Engineer: A tryptophan sits on a strand in the middle of this site. The target is a bacterial SPOR domain-containing protein, and the binder is an antibody Fv.

Target: MKKLIFALVLFSFSSLSHAYTYTCYRYASGHPTGTWISVKASSKSEAESKAYIRMKELGGRVDYAKCK

Starting design: VH: QVQLPESGPRLVKPSETLSLTCSVSGESVISEGRGWTWIRQHPGKGLEWIGNIDRTEFTFYSPSLKTRLTISIDTSKNQFYLRLNSATAADTAVYYCARGTSVDLFGGLKHYYMDVWGQGTTVTVSS VL: DIVMTQSPLSLPVTPGEPASISCRSSQSLLDSNGNNYLDWYLQKPGQSPQLLIYLASNRFSGVPDRFSGSGSGTYFTLKISRVEAEDVGVYYCMQTYLYPLTFGQGTKVEIK

Backbone model:
Amino acid sequence: MKKLIFALVLFSFSSLSHAYTYTCYRYASGHPTGTWISVKASSKSEAESKAYIRMKELGGRVDYAKCK
Amino acid sequence: QVQLPESGPRLVKPSETLSLTCSVSGESVISEGRGWTWIRQHPGKGLEWIGNIDRTEFTFYSPSLKTRLTISIDTSKNQFYLRLNSATAADTAVYYCARGTSVDLFGGLKHYYMDVWGQGTTVTVSS
Amino acid sequence: DIVMTQSPLSLPVTPGEPASISCRSSQSLLDSNGNNYLDWYLQKPGQSPQLLIYLASNRFSGVPDRFSGSGSGTYFTLKISRVEAEDVGVYYCMQTYLYPLTFGQGTKVEIK
Repeated sequence: MKKLIFALVLFSFSSLSHAYTYTCYRYASGHPTGTWISVKASSKSEAESKAYIRMKELGGRVDYAKCK
Repeated sequence: QVQLPESGPRLVKPSETLSLTCSVSGESVISEGRGWTWIRQHPGKGLEWIGNIDRTEFTFYSPSLKTRLTISIDTSKNQFYLRLNSATAADTAVYYCARGTSVDLFGGLKHYYMDVWGQGTTVTVSS
Repeated sequence: DIVMTQSPLSLPVTPGEPASISCRSSQSLLDSNGNNYLDWYLQKPGQSPQLLIYLASNRFSGVPDRFSGSGSGTYFTLKISRVEAEDVGVYYCMQTYLYPLTFGQGTKVEIK
């Protein structure tokens, strides 16, 4: 019972360890800018949202971020 | 000490593909914070940015060349490449590869400057 | 595209004298944090370009302190406080604010 619960917790924690580092470029007026940021996220969509929010906080024009 | 020798054919016939290799020595082509860049210089003229690629294969191309241009990376050979289809005499130039290196800005933003350059290779497009 | 315009295009100098090169952009290179996305390169005769100044005013490692960059927004200056014979070559400004990245047309510095 305790070993099964511990294995399930480890499996769930192991699944969460798949966060990736994304390289994200800022886009303004349809053009990529010369600046970029690294973000950690579990998906490309989450990374693009995080990067956009951060870039907007730092100022300047940002329409969206694209990450890989 | 990082070096970026360019190589490839010196003479390319019109309509053929101009293909160049930049061999990266002294570091990995997938090193963090690098933008691997191609620049050219027409005879007696200034510098023209062609494009660049990072380790995630994000690529940015000069709009004037974009329809003919491919830049790629081969991690197993530690090289990056320039491929320019349908060459014309207007593509005659000295071609440089350069390493873009990130500098940290406020708030985790990063920016490239080109701190290491190859020696340049002359490509002539002629019948 | 951001057009970069250098002045003068040719600059004859006497060693020991100061020199100044200007670079103007068709739109501002200044972000809201005070960064100006403008670099300066020198191409000595028969050589590859080398970085001198990044982000308008930062001297790259190993560049002599007689080189300084200044300016903001759309107008930038590279100054050499006392020109030496080894400073001859073509100087380029380059904007790195928006893709496509673009260079000025170059300023040829030569001994008169």

How do they meet?

Analyst: That tryptophan is the target's Trp36, and heavy-chain CDR-H3 lies against it. CDR-H2 covers target Tyr25, while light-chain CDR-L3 follows the target loop from Pro32 to Gly34. Numbering runs sequentially along each chain. All structures and outcomes here come from computational prediction, not measurement.

Engineer: The first step is heavy-chain Phe60Ser, in CDR-H2. What happens?

Analyst: It ranks about the same, so the start remains the working design. The ring rested on target Tyr25 and Pro32, whereas serine only grazes Pro32. Heavy-chain Phe58 shifts toward target Tyr27 and Pro32, and heavy-chain Thr56 gains a hydrogen bond to Tyr25, which may offset this and other losses.

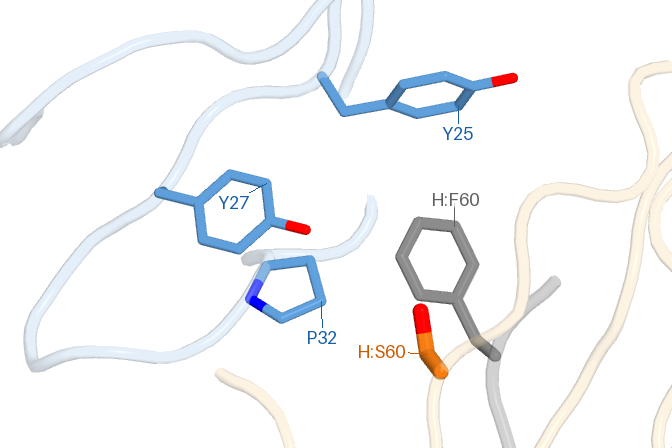
Heavy-chain Phe60Ser near target Tyr25, Tyr27 and Pro32, with the old side chain gray, the new one orange and target residues blue. Only one of the repeated predictions is pictured each time, with dashes for its possible hydrogen bonds; some don't hold up in repeat predictions, and the text doesn't count them.

Engineer: What about heavy-chain Gly107Gln, in CDR-H3?

Analyst: Computed binding goes down, and glycine stays. Its backbone hydrogen-bonds to Arg54 on the target's helix. The glutamine variant has no reliable placement, so the cause is unclear.

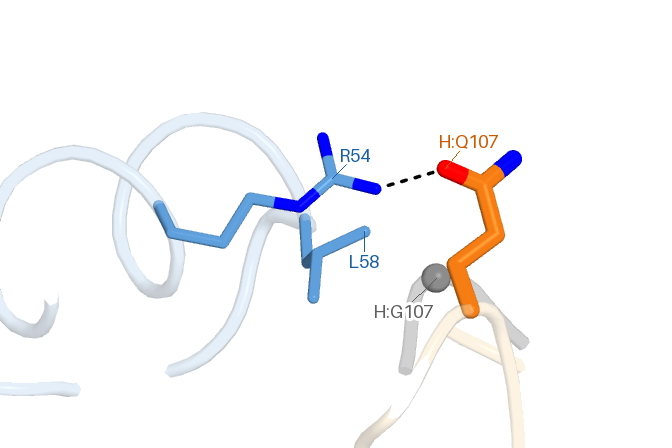
Heavy-chain Gly107Gln beside target Arg54 and Leu58.

Engineer: And light-chain Tyr99Glu, in CDR-L3?

Analyst: That is expected to hurt badly, and it is dropped. Tyrosine lies along target Pro32, Thr33 and Gly34, with a backbone-to-backbone hydrogen bond to Pro32. The variant's binding mode is uncertain, but a charged side chain plausibly substitutes poorly for a ring against proline.

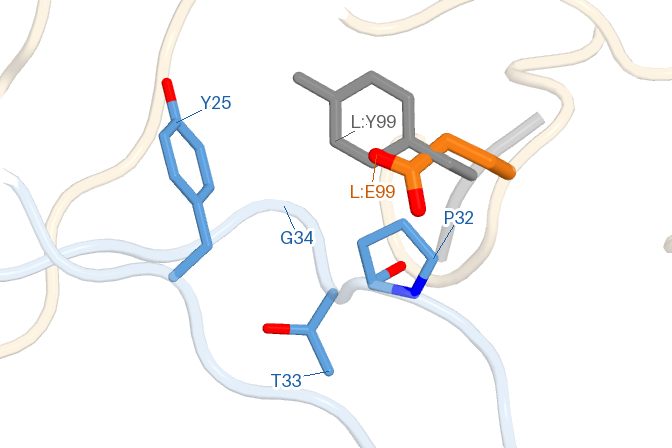
Light-chain Tyr99Glu, overlaid on the earlier design's pose, with target Pro32, Thr33 and Gly34.

Engineer: How does heavy-chain Leu105Trp fare?

Analyst: It ranks far worse, so leucine is kept. This CDR-H3 residue only brushes target Thr35, and the variant cannot be placed with confidence. The bulky indole might crowd the loop, though so faint a contact explains little.

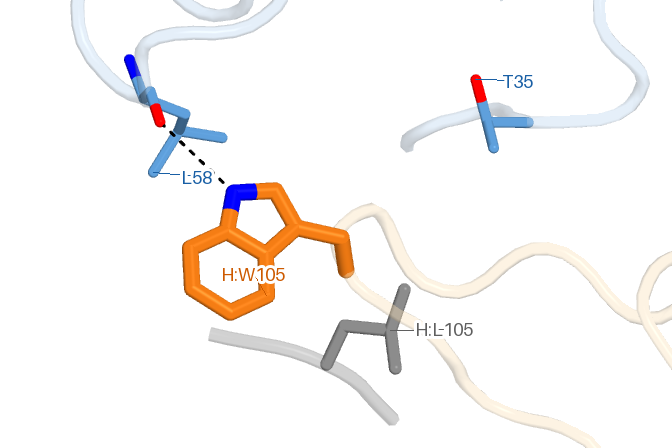
Heavy-chain Leu105Trp near target Thr35 and Leu58.

Engineer: What does light-chain Leu98Gly do in CDR-L3?

Analyst: Computed binding falls sharply, and the working design is unchanged. Leucine leans on target Thr33. No dependable arrangement emerges with glycine, which probably gives up that surface and loosens the loop.

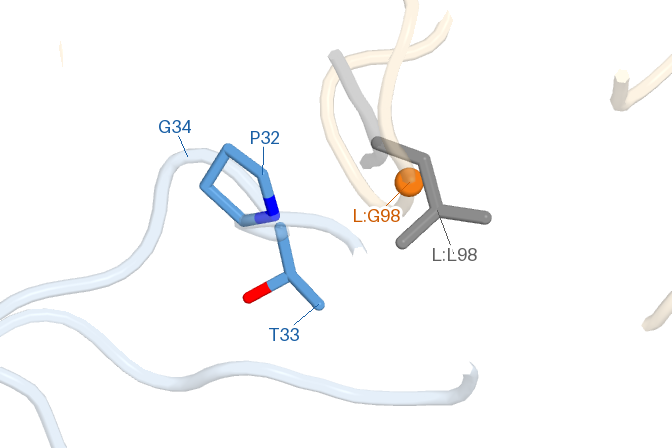
Light-chain Leu98Gly beside target Pro32, Thr33 and Gly34.

Engineer: And light-chain Leu98Tyr, at the same position?

Analyst: It ranks better and enters the working design. Tyrosine keeps the contact with target Thr33 and also reaches His31. Taken with the glycine result, this suggests the position rewards a side chain large enough to cover more of the target loop.

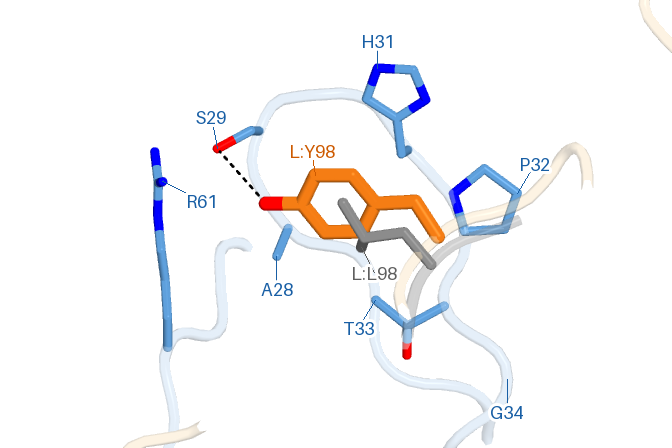
Light-chain Leu98Tyr with the target loop from Ala28 to Gly34, and Arg61.

Engineer: Where does heavy-chain Phe60Met land?

Analyst: It ranks far worse, so phenylalanine stays against target Tyr25 and Pro32. The methionine variant's position is unresolved. Serine was tolerated here, albeit before light-chain Tyr98 arrived, so losing the ring is not a sufficient explanation.

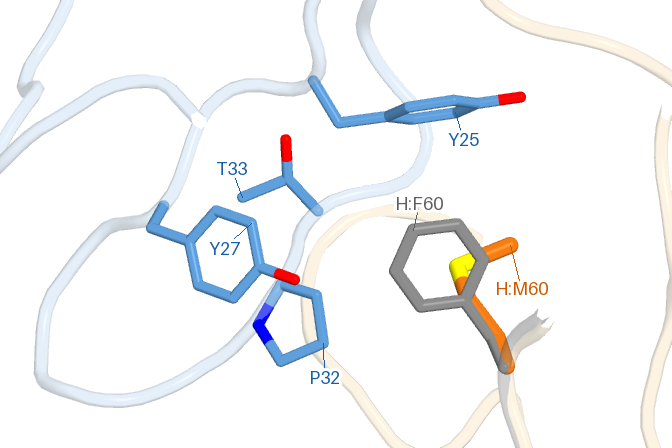
Heavy-chain Phe60Met, overlaid on the earlier design's pose, near target Tyr25, Tyr27, Pro32 and Thr33.

Engineer: What comes of light-chain Tyr99Lys?

Analyst: Computed binding drops steeply, and the replacement is set aside. Tyrosine still lines target Pro32 to Gly34, and now also makes a backbone hydrogen bond with His31. The lysine variant yields no trustworthy structure of the complex. With both charges faring badly, the site seems to prefer the broad, neutral ring.

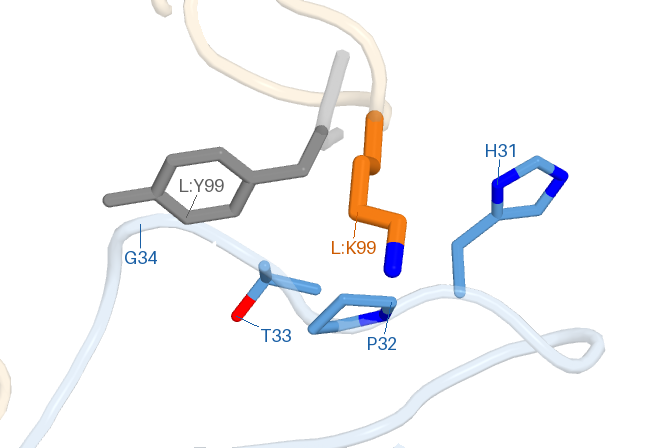
Light-chain Tyr99Lys, overlaid on the earlier design's pose, along target His31 to Gly34.

Engineer: What is the effect of light-chain Ser32Tyr, in CDR-L1?

Analyst: It is expected to help, and it is carried forward. Serine hydrogen-bonded to the backbone of target Gly59 and Gly60; tyrosine instead rests against Gly59. Glycine leaves the backbone exposed, offering a surface that can suit a ring. That may outweigh the lost hydrogen bonds, including a backbone one between heavy-chain Glu57 and target Lys68.

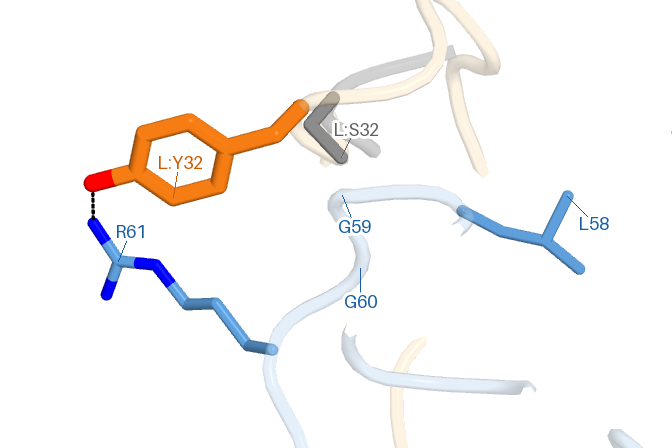
Light-chain Ser32Tyr beside target Leu58, Gly59, Gly60 and Arg61.

Engineer: How about heavy-chain Gly107Glu?

Analyst: Computed binding goes up, and glutamate joins the working design. A salt bridge to target Arg54 takes the place of the backbone hydrogen bond, although heavy-chain Leu109 loses touch with target Ile37. Glutamine is similar in size but neutral and ranked worse, so charge is the likely benefit. That comparison is imperfect, since the light chain has changed in between.

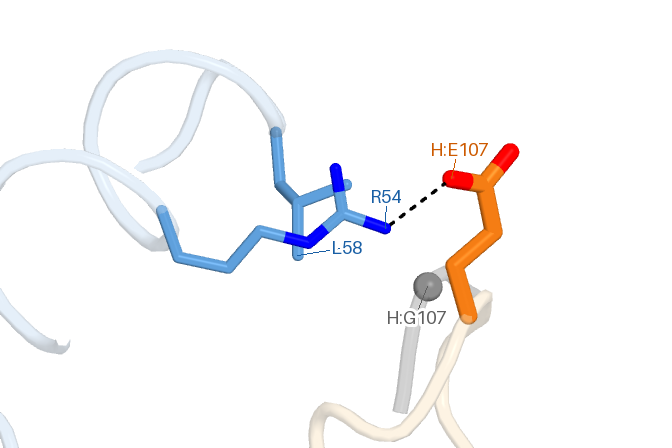
Heavy-chain Gly107Glu beside target Arg54 and Leu58.

Engineer: What happens with heavy-chain Gly35Ile, in CDR-H1?

Analyst: The ranking is essentially level, so glycine remains. It had no consistent contact with the target, and isoleucine merely skims Tyr25. Heavy-chain Tyr112 gains a hydrogen bond to target Trp36, with no apparent net benefit.

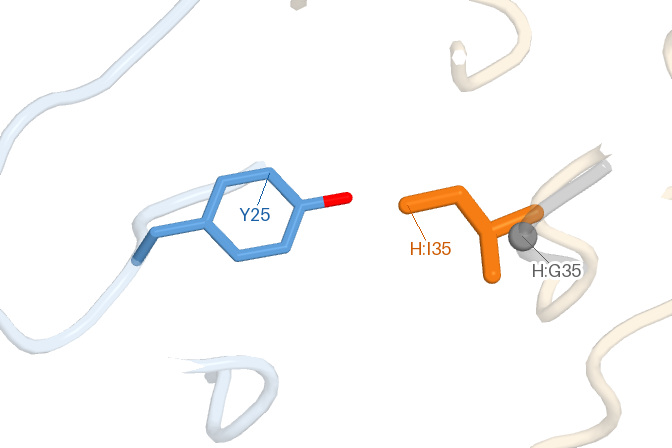
Heavy-chain Gly35Ile near target Tyr25.

Engineer: And light-chain Tyr98Leu, restoring the original residue?

Analyst: It ranks far worse, and tyrosine is retained. The ring by now sits against target Ser29 and His31, while the leucine version has no well-defined docking. Leucine presumably lacks the reach, which fits the earlier steps at this position.

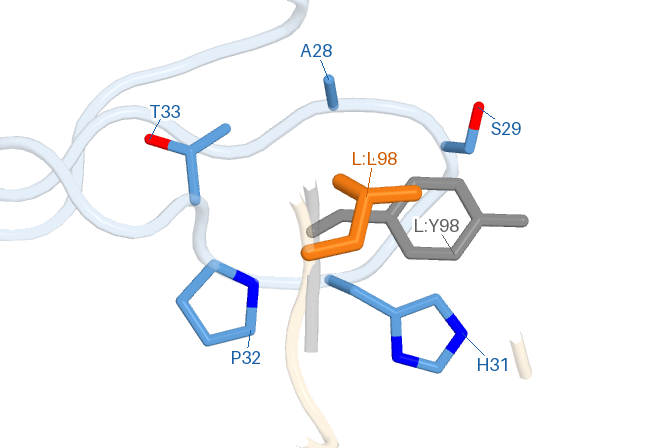
Light-chain Tyr98Leu with target Ala28, Ser29, His31, Pro32 and Thr33.

Engineer: What does light-chain Asp31Gly bring?

Analyst: It is expected to hurt a great deal, so aspartate stays. In the working design, this CDR-L1 residue forms a salt bridge with target Arg26, touches Gly60 and hydrogen-bonds to the backbone of Arg61. The variant's arrangement is doubtful, but glycine has no carboxylate, so losing that polar anchor is a likely cause.

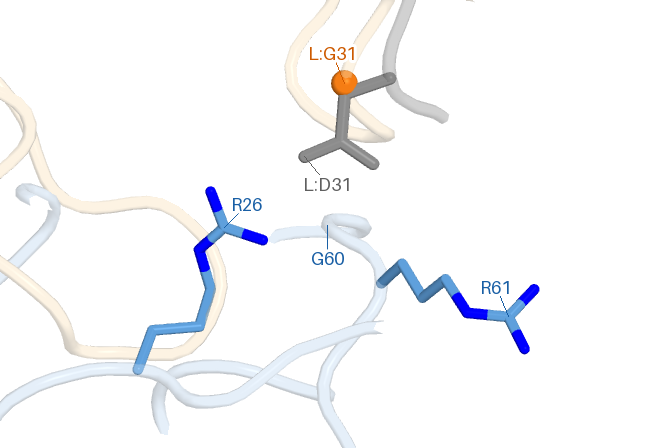
Light-chain Asp31Gly, overlaid on the earlier design's pose, with target Arg26, Gly60 and Arg61.

Engineer: How does heavy-chain Thr56Ser do in CDR-H2?

Analyst: Computed binding goes down a long way, and threonine is kept. It nestles against target Lys68, whereas serine hydrogen-bonds to target Thr23. Farther off, heavy-chain Tyr112 loses its backbone pairing and contact with target Gly34, and heavy-chain Ser102 loses its hydrogen bond to Trp36. Tyr112 gains a bond to Trp36 and light-chain Tyr98 meets Thr33, apparently without compensating. Removing a methyl group may thus shift the wider interface.

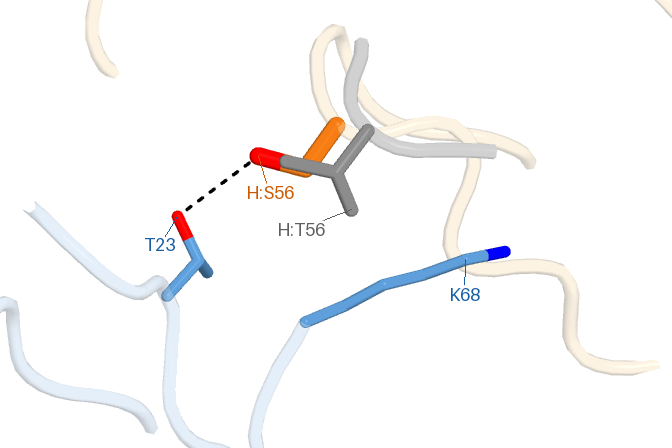
Heavy-chain Thr56Ser near target Thr23 and Lys68.

Engineer: And light-chain Tyr37Arg, in CDR-L1?

Analyst: It ranks far worse and is not adopted. Tyrosine makes only glancing contact with target Arg26 and Thr35, and the variant's placement is unreliable. Another positive charge near Arg26 could be repelled, but that is an inference.

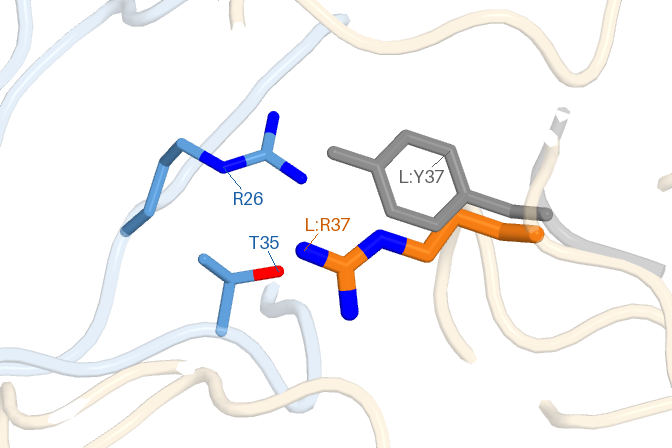
Light-chain Tyr37Arg, overlaid on the earlier design's pose, near target Arg26 and Thr35.

Engineer: Which design comes out best overall?

Analyst: The one carrying light-chain Leu98Tyr and Ser32Tyr with heavy-chain Gly107Glu. It ranks far better than the start, and its predicted interface is moderately confident.

Final design: VH: QVQLPESGPRLVKPSETLSLTCSVSGESVISEGRGWTWIRQHPGKGLEWIGNIDRTEFTFYSPSLKTRLTISIDTSKNQFYLRLNSATAADTAVYYCARGTSVDLFEGLKHYYMDVWGQGTTVTVSS VL: DIVMTQSPLSLPVTPGEPASISCRSSQSLLDYNGNNYLDWYLQKPGQSPQLLIYLASNRFSGVPDRFSGSGSGTYFTLKISRVEAEDVGVYYCMQTYYYPLTFGQGTKVEIK

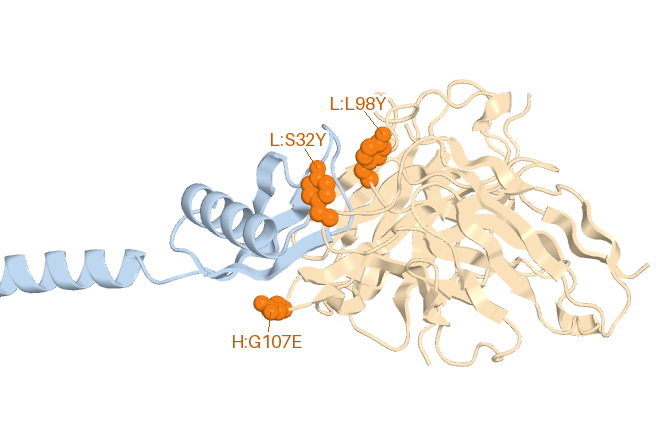
The whole final complex, with the target pale blue, the binder pale orange and side chains that differ from the start as orange spheres.

Engineer: So what does this target want from a binder?

Analyst: The predictions favor aromatic rings against its loops: light-chain Tyr98 and Tyr99 along target Ser29 to Gly34, and light-chain Tyr32 over target Gly59 to Arg61. They also favor acidic partners for its arginines, with heavy-chain Glu107 at Arg54 and light-chain Asp31 at Arg26.

In the modelled core, heavy-chain Ser102, Lys110 and Tyr112 hold target Trp36, with Lys110 and Tyr112 pairing backbone to backbone with Trp36 and Gly34. Heavy-chain Phe106 and Leu109 cover target Leu58, and heavy-chain Asp54 and Phe58 meet Tyr25. None of these was replaced, so their importance rests on contacts alone.

On the light chain, the predictions argue against charge at position 99, smaller residues at 98, glycine at 31 and arginine at 37. On the heavy chain, they disfavor tryptophan at 105, glutamine at 107, methionine at 60 and trimming Thr56 to serine.